# Designing a minibinder for a YodL domain-containing protein

The target is a YodL domain-containing protein from Bacillota, or possibly one domain of it.

Target sequence: MKVTIYQIVPELDNDHLMFRDFKNLCIACGSELPAECYEAVYTGEVNAVTLEDVYRIFNIEHPKGFRGHSLSPSDVVEIYNFAEESSFYYCNPVGFLKIPFDKKNAFSEIQNHDYEQCEIIRCGNFSIVFLGAQGMQSVHCSKAVLTRSKYSMSQLGYRLRYFPWGEDGYQDKEFLSRPKVLYVESGFKSIPVSAFYEQAAEMQNGWHGRLSDDCLKLAEKWCRENGYRCSYLL

Starting binder sequence: MSEREEELRREIEELIREMRAYVERRLRDEPENRERVEINIANLEKLLRTSPPSQYEKILEFVGRLFEMMVDYIERSLREKRQ

Modelled complex:
């Protein structure tokens, strides 16, 4: 039997869905499971005939290449039929429930490997500070990803994808050149980015790449002076 | 059952007791989080009951890691409530 196991990424679990039965999940998130907080942690052939066999395998044996925790409530099992059609099953405390699951919105194991080579990822409860078209911005996030992306029909650039804390989904910002993005362990405290923007403009007599660096240096200095750990997404 | 397998069984039973103590001490006013832990305690008890002793070492390793991750998840959630 070929299976794929999906598990919730704790840092993306803003609705506290992890380790819950499906009934409580429907109350918390409405009628549809948000695949955006899931990651594929295993794909492969296993010696299983039933979903109960799959449960035992992923609780006792942990097949080679399985990167997840023991198969638990809130996990999703994908099974392929003879026609290569997928069926998805939510792991309940007892048994499994067939569900719809939009797997294209979930993170893949290949995506995570590509992230180690091509992308920079931060997860948790933090702020990002960057200079966009509307000036310097600070956003409280649960996740941020900087990656190479298509900027136009003929050009590659960069995409900053961030998941605002307490909001569903993500926002994308596109850049032709690699943006500087400051990662700050701020929790929910505000960072006074407008003051740094004005101060940097005074120092540099204009708006261009040097201004961006100066703005972020001022923000970084302020964060360190106020006891926040910070670094750049490089 | 060997002496090593009896020791592993006792360690698994101790893990269950530790998680029950965690529920009583830390999660008295946290019914959602209490349910998370109790569901997984019940699953571990079923695994211990239905598995041959040759599997106890893997059960202890993998379920122990699950409970550590679950405690970290719950404690993060509790800290966020206080902010």
């Amino acid at each position: 039997m070929k299976v794929t196991i999906y598990q919730i990424v704790p840092e993306l679990d803003n609705d506290h869905l992890m380790f819950r039965d499906f009934k409580n999940l429907c109350i918390a998130c409405g009628s549809e499971l948000p695949a955006e907080c899931y990651e594929a942690v295993y794909t492969g052939e296993v010696n299983a005939v039933t979903l109960e066999d799959v449960y035992r395998i992923f609780n006792i044996e942990h097949p080679k290449g399985f990167r997840g925790h023991s198969l638990s409530p809130s996990d999703v099992v994908e099974i392929y039929n003879f026609a290569e059609e997928s069926s998805f099953y939510y792991c309940n405390p007892v048994g499994f429930l067939k569900i719809p699951f939009d797997k294209k919105n979930a993170f893949s194991e290949i995506q995570n490997h590509d992230y180690e080579q091509c992308e920079i990822i931060r997860c948790g409860n933090f702020s990002i500070v960057f200079l966009g078209a509307q000036g310097m911005q600070s956003v409280h996030c649960s996740k941020a990803v900087l990656t190479r992306s298509k900027y136009s029909m003929s050009q590659l650039g960069y995409r900053l994808r961030y998941f605002p804390w307490g909001e569903d989904g993500y926002q994308d910002k596109e850049f032709l050149s690699r943006p500087k993005v400051l990662y700050v362990e701020s929790g929910f405290k505000s960072i006074p980015v407008s003051a740094f923007y004005e101060q940097a403009a005074e120092m540099q007599n204009g708006w261009h790449g040097r201004l961006s660096d100066d703005c972020l240096k001022l923000a970084e200095k302020w964060c360190r002076e106020n006891g926040y750990r910070c670094s750049y997404l490089l | 059952m060997s002496e090593r397998e009896e020791e592993l069984r006792r360690e698994i039973e101790e893990l269950i007791r530790e998680m029950r103590a965690y529920v009583e001490r830390r999660l008295r006013d946290e019914p959602e989080n209490r349910e998370r832990v109790e569901i997984n305690i019940a699953n571990l008890e079923k695994l211990l009951r239905t598995s041959p002793p040759s599997q106890y070492e893997k059960i202890l390793e993998f379920v122990g890691r699950l409970f550590e991750m679950m405690v970290d998840y719950i404690e993060r959630s509790l800290r966020e409530k206080r902010q």

All structures and outcomes here are computed predictions, and none has been tested by experiment.

1. Asn40Phe, in the binder's second helix, ranks far worse than the starting design. The asparagine only grazes the target's Phe19, Ser72 and Pro73, and with phenylalanine the binder has no reliable placement. A large ring may not fit where a small polar side chain does.

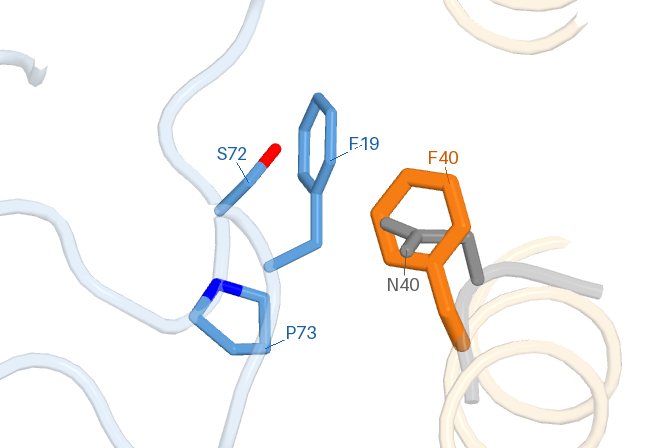
Asn40Phe beside the target's Phe19, Ser72 and Pro73, with the old side chain gray, the new one orange and target residues blue. Each close-up shows one of several predicted models, with close polar atoms joined by dashes; the text follows the consensus of the predictions, so the two can differ.

2. Tyr73Ser, in the third helix, is computed to be strongly unfavorable. The tyrosine hydrogen-bonds to the target's Asp13 and rests against Met18 and Phe19 in the same loop. The mutant has no dependable pose, probably because serine keeps a hydroxyl but lacks the ring's reach and packing surface.

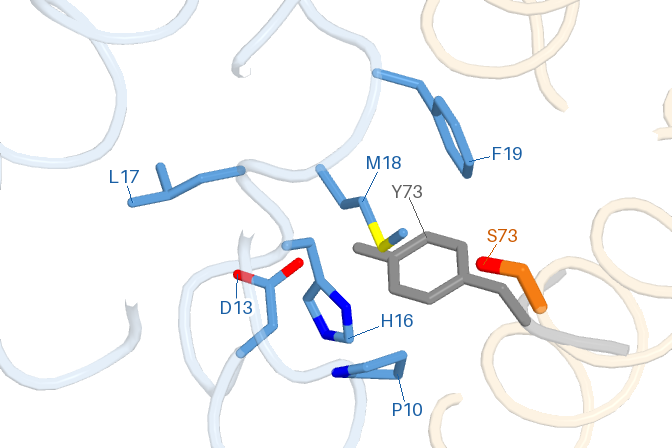
Tyr73Ser near the target's Asp13, Met18 and Phe19.

3. With Asn43Met, in the second helix, the binder is predicted to bind much more weakly. Asparagine makes only glancing contact with the target's Tyr55, Pro73 and Pro93. Methionine could in principle pack against those rings, yet no convincing complex forms, so added hydrophobic length does not seem to be enough.

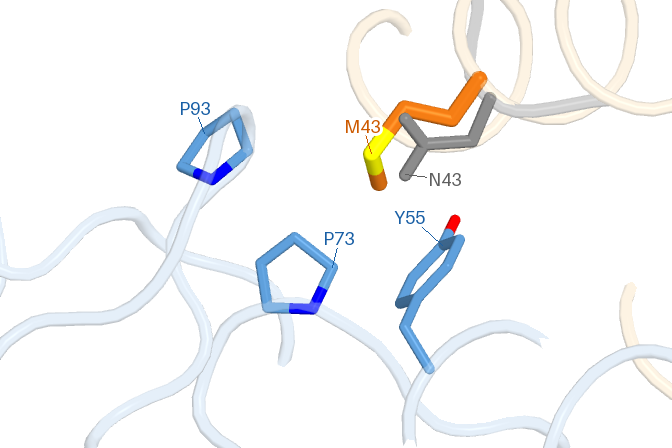
Asn43Met with the target's Tyr55, Pro73 and Pro93.

4. Ile39Gly also ranks far below the starting design. This second-helix isoleucine lies against the target's Pro73 and Pro93, and the mutant's position is uncertain. Glycine removes the side chain and tends to loosen a helix, and either effect could be responsible.

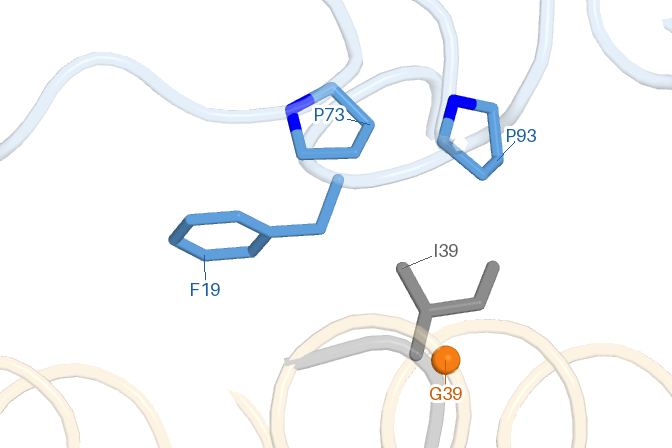
Ile39Gly next to the target's Pro73 and Pro93.

5. Together, Asn40Tyr, Thr50Tyr and Met69Trp are computed to be highly unfavorable. The binder's Thr50 had hydrogen-bonded to the target's Arg56, and its Met69 had leaned on the target's His69. With three new aromatic rings, it finds no clear docking position. The ring at 40 recalls mutant 1, but the replacements cannot be judged separately.

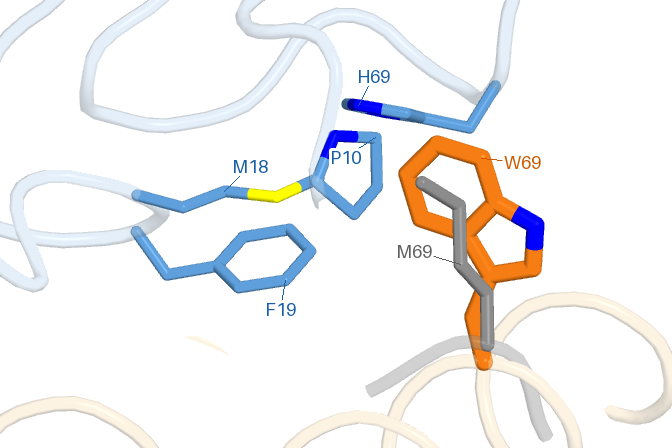
Met69Trp among the target's Pro10, Met18, Phe19 and His69.

6. The mutant carrying Leu66Met, Met69Phe and Gln83Leu ranks far worse. In the third helix, Leu66 had packed against the target's Phe19 and His69, while Met69 met only the histidine. The binder's terminal Gln83 had no lasting contact. The new complex is too uncertain to show which replacement matters.

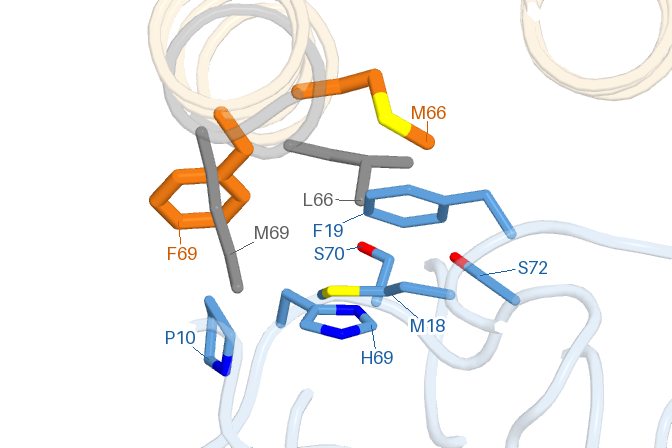
Met69Phe and Leu66Met near the target's Pro10, Met18, Phe19, His69 and Ser70.

7. Met69Phe alone is predicted to bind much more tightly, and it becomes the running best. Where methionine reached just the target's His69, phenylalanine also packs against Pro10, Met18 and Phe19. The binder's Leu66 picks up the target's Ser70 as well. A flat, rigid ring appears to fill this largely nonpolar patch better than a flexible chain. The setback in mutant 6 therefore probably involved its other replacements.

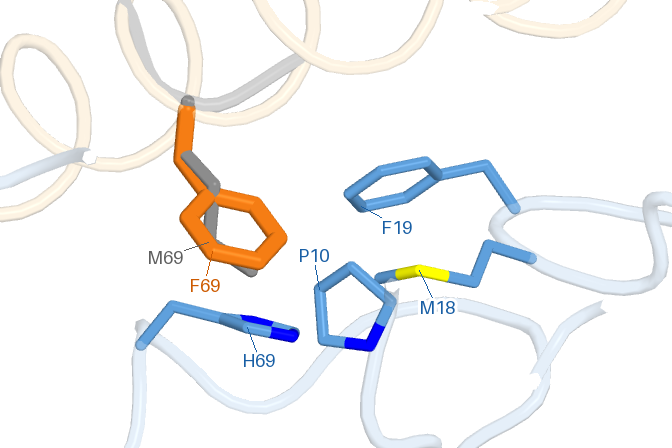
Met69Phe with the target's Pro10, Met18, Phe19 and His69.

8. Adding Tyr22Asp, Arg36Tyr and Pro52Asn gives a design that ranks far below the running best and has no settled pose. The binder's Tyr22, in the first helix, had rested on the target's Arg210, and its loop residue Pro52 had brushed Arg56. Arg36, in the second helix, had hydrogen-bonded to the backbone of the target's His16 and Met18 and packed against Phe19 and Arg20, despite the latter's like charge. Losing that anchor is a plausible cause, though it is not isolated.

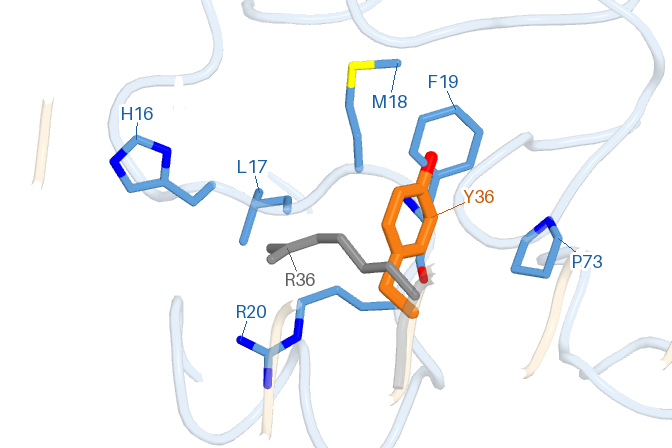
Arg36Tyr alongside the target's His16, Met18, Phe19 and Arg20.

9. Leu66Phe, Glu75Asn and Arg76Trp, all in the third helix, are strongly unfavorable in the computation. Leu66 had nestled against the target's Phe19, His69 and Ser70. The binder's Glu75 sat near the like-charged Asp213 of the target, and its Arg76 skimmed Pro10 and Glu11. No trustworthy pose emerges, so any relief from removing the repulsion is hidden, perhaps by the added bulk.

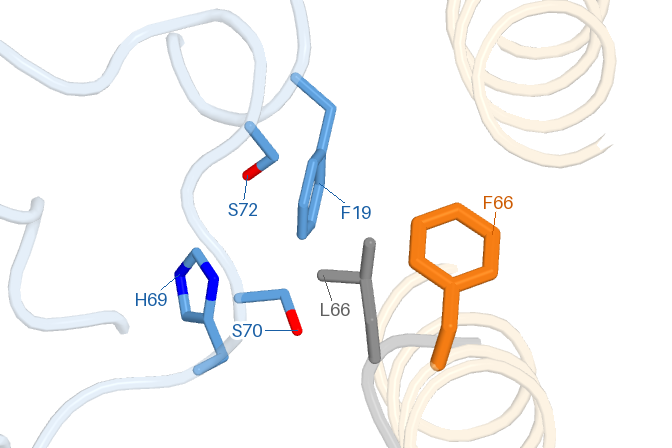
Leu66Phe beside the target's Phe19, His69 and Ser70.

10. Pro52Gln, Arg65Glu and Ser77Arg together rank far worse. In the third helix, Arg65 had packed on the target's Leu176, and the new glutamate forms a salt bridge with the target's Arg20. Binder positions 52 and 77 give up their faint contacts. The binder shifts, losing its hydrogen bonds from Arg36 to the target's Met18 backbone and from Thr50 to Arg56, along with Leu47's packing on Tyr55. The new salt bridge apparently cannot make up for this.

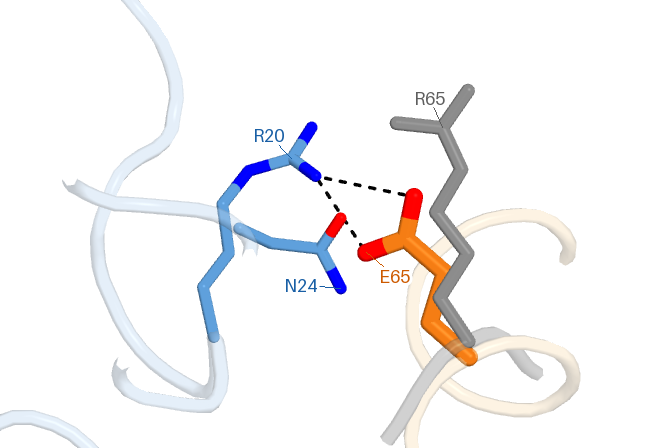
Arg65Glu with the target's Arg20 and Asn24.

11. For Phe62Arg, in the third helix, the prediction is much weaker binding. Phenylalanine had packed against the target's Ile60 and His62, with a backbone hydrogen bond to Ser70. Arginine keeps that packing, reaches Asn59 and hydrogen-bonds to His62, but the Ser70 bond goes. The binder also moves, parting its Ile39 from the target's Pro73 and its Thr50 from Arg56. In this background, the wider losses seem to outweigh the local gains.

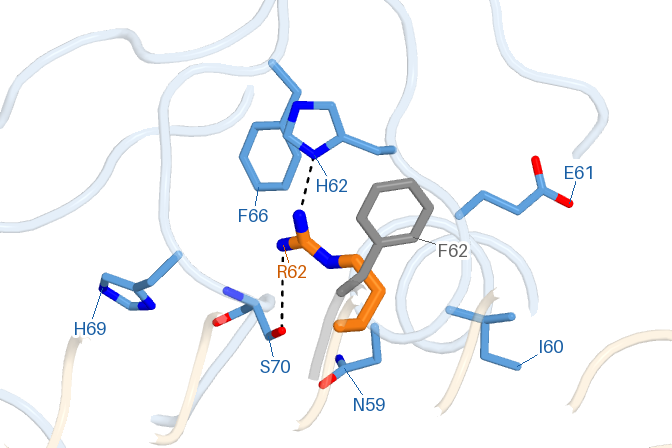
Phe62Arg near the target's Asn59, Ile60, His62 and Ser70.

12. Asn43Arg ranks far worse than the running best. The asparagine had been packing against the target's Tyr55, and with arginine the binder has no well-defined placement. The contacts do not explain why.

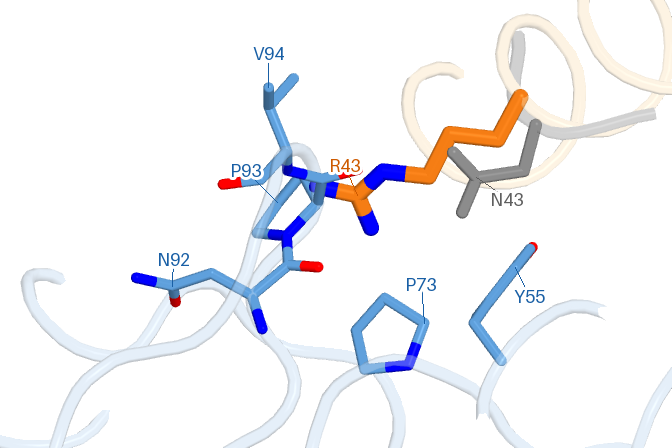
Asn43Arg with the target's Tyr55, Pro73, Asn92 and Pro93.

13. The combination of Ser51Gln, Arg65Val and Glu75Arg is computed to be very unfavorable. Ser51, in the loop between the second and third helices, had hydrogen-bonded to the target's Arg56, whereas glutamine merely packs against Arg56 and Ile60. Neither Val65 nor Arg75 holds a target contact. As the binder shifts, its Thr50 and Gln55 also lose their bonds to Arg56, and its Leu47 leaves the target's Tyr55. The unraveling of the network around Arg56 may account for much of the drop.

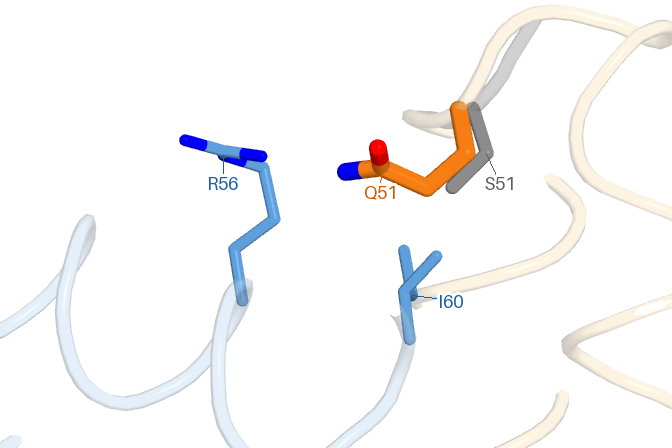
Ser51Gln next to the target's Arg56 and Ile60.

14. With Glu18Phe, Met19Ile and Tyr73Arg, much weaker binding is predicted. The binder's Glu18 and Met19, in the first helix, had lain against the target's Trp207. Arginine at 73 could in principle pair with the target's Asp13, but it lacks the ring that covered Met18 and Phe19. The pose is unresolved, echoing mutant 2, although the first-helix replacements may contribute.

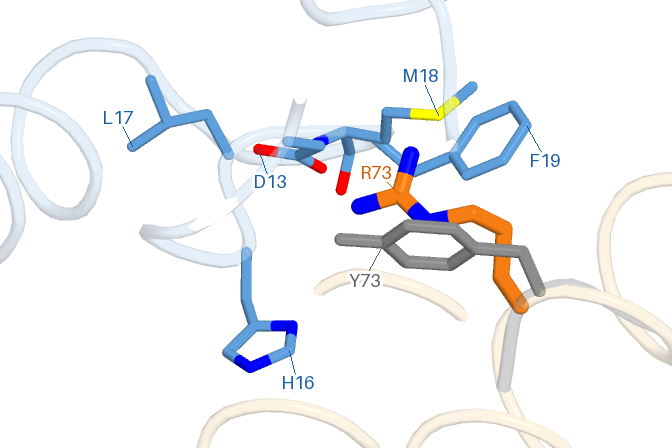
Tyr73Arg near the target's Asp13, Met18 and Phe19.

15. Leu66Ile ranks far worse. Leucine's fit against the target's Phe19, His69 and Ser70 gives way to a complex with no reliable arrangement. The two side chains are the same size, but isoleucine branches closer to the backbone, which suggests that shape matters here as well as hydrophobicity.

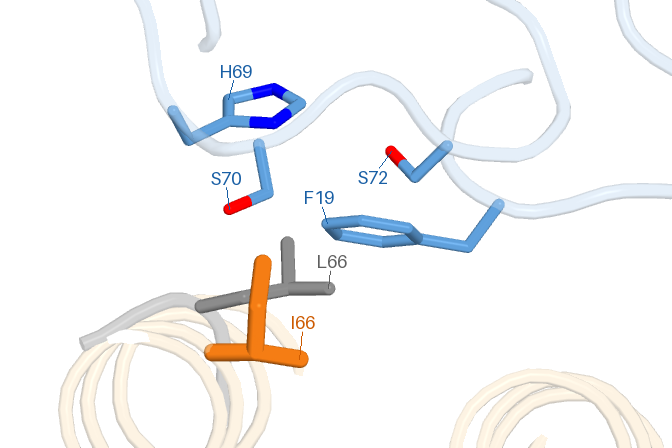
Leu66Ile with the target's Phe19, His69, Ser70 and Ser72.

16. Ile39Val, Asn40His and Arg65Glu are jointly computed to be strongly unfavorable, and the binder's placement is uncertain. Valine shortens the side chain that met the target's Pro73 and Pro93, histidine puts another ring at 40, and glutamate replaces the arginine that touched the target's Leu176. Each position has figured in an earlier setback, so no one replacement stands out.

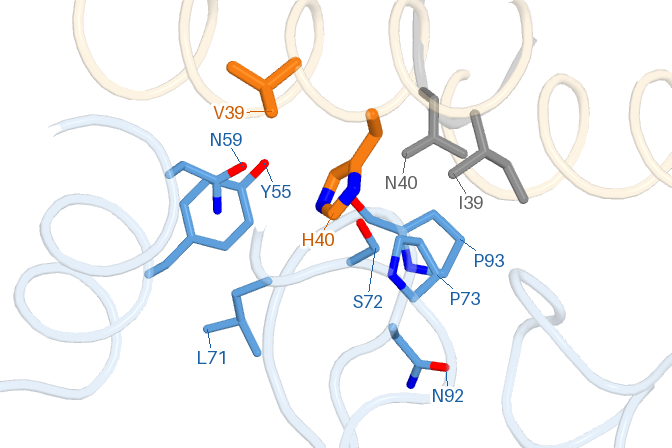
Asn40His and Ile39Val near the target's Ser72, Pro73, Asn92 and Pro93.

17. Glu18Leu, in the first helix, ranks well below the running best, another large drop. Leucine packs on the target's Trp207 as glutamate did. The binder's Phe69 gains contact with the target's Leu176, and its Asp72 bonds to Ser177. However, Lys58 loses the target's Ile60, Phe62 its backbone bond to Ser70, and Tyr73 its packing on Asp13. The cost seems to arise along the third helix, though the contacts do not show how.

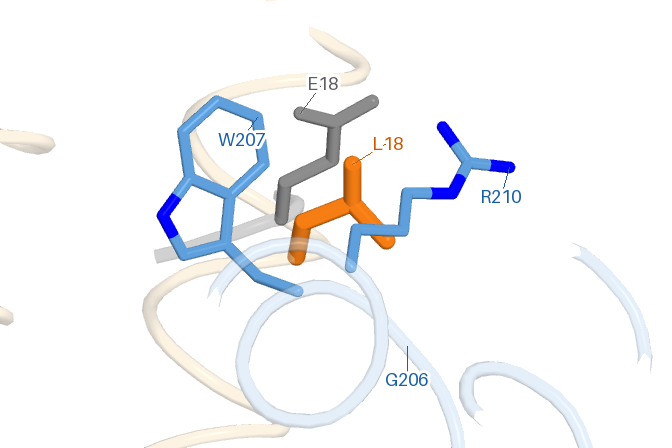
Glu18Leu beside the target's Gly206, Trp207 and Arg210.

18. Asn43Arg, Phe62Arg and Met70Trp together are predicted to bind more tightly, and this mutant becomes the running best. Where Asn43 met only the target's Tyr55, arginine also packs against Pro73 and Pro93, forms a salt bridge with Glu52 and hydrogen-bonds to the backbone of Asn92, Pro93 and Gly95. That suits a side chain with a nonpolar stem and a charged tip. The binder's Arg62 repeats its contacts from mutant 11, and Trp70, in the third helix, packs on the target's Phe19 as methionine did.

Elsewhere, the binder's Asn40 gains a bond to the target's Phe19 backbone and packs on Pro73, and its Leu47 reaches Arg56. Its Ile39 loses the target's Pro73, and its Leu66 loses Phe19. Each arginine alone ranked far worse, and Trp70 was never tried alone, so the credit belongs to the combination.

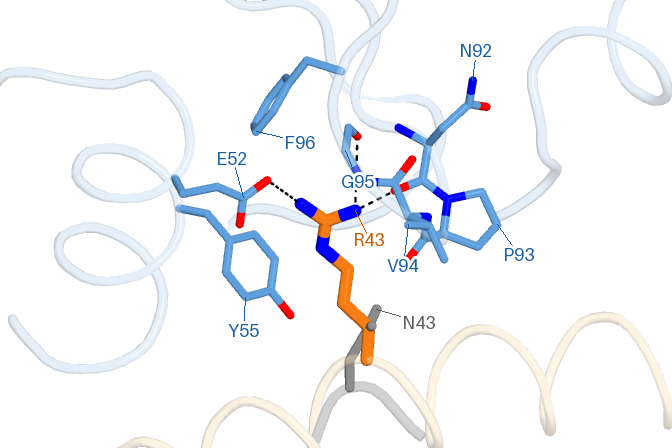
Asn43Arg among the target's Glu52, Tyr55, Asn92, Pro93 and Gly95.

The best design overall is mutant 18, which carries Asn43Arg, Phe62Arg, Met69Phe and Met70Trp. It ranks far above the starting design, and its interface is predicted with confidence.

Final binder sequence: MSEREEELRREIEELIREMRAYVERRLRDEPENRERVEINIARLEKLLRTSPPSQYEKILERVGRLFEFWVDYIERSLREKRQ

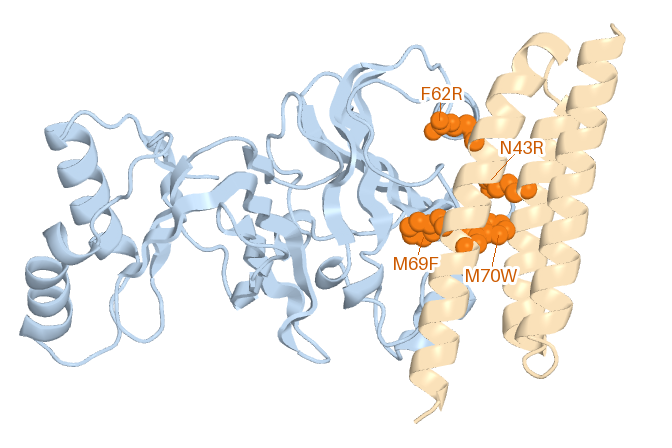
The final complex, with the target pale blue, the binder pale orange and side chains that differ from the start shown as orange spheres.

For this target, the predictions favor an interface carried by the binder's second and third helices. Around the target's Met18 and Phe19, they favor phenylalanine at binder position 69, the clearest single gain, and tyrosine at 73, which also bonds to the target's Asp13. Arg36 and a small, polar Asn40 supply hydrogen bonds to the backbone of that target loop. Leucine is preferred at 66, against the target's His69, and isoleucine at 39, against Pro93.

At the target helix bearing Arg56 and Ile60, the preferred binder offers hydrogen bonds from Thr50, Ser51 and Gln55, packing from Leu47 and Ile59, and a salt bridge from Lys58 to the neighboring Glu61. Arginines at binder positions 43 and 62, facing the target's Glu52 and His62, are favored only as a set with Trp70.

The predictions argue against rings at binder position 40, stripping the side chains at 39 or 73, and even conservative replacements at 66. They also disfavor new contacts that come with a shift in pose and broken hydrogen bonds to the target's Arg56.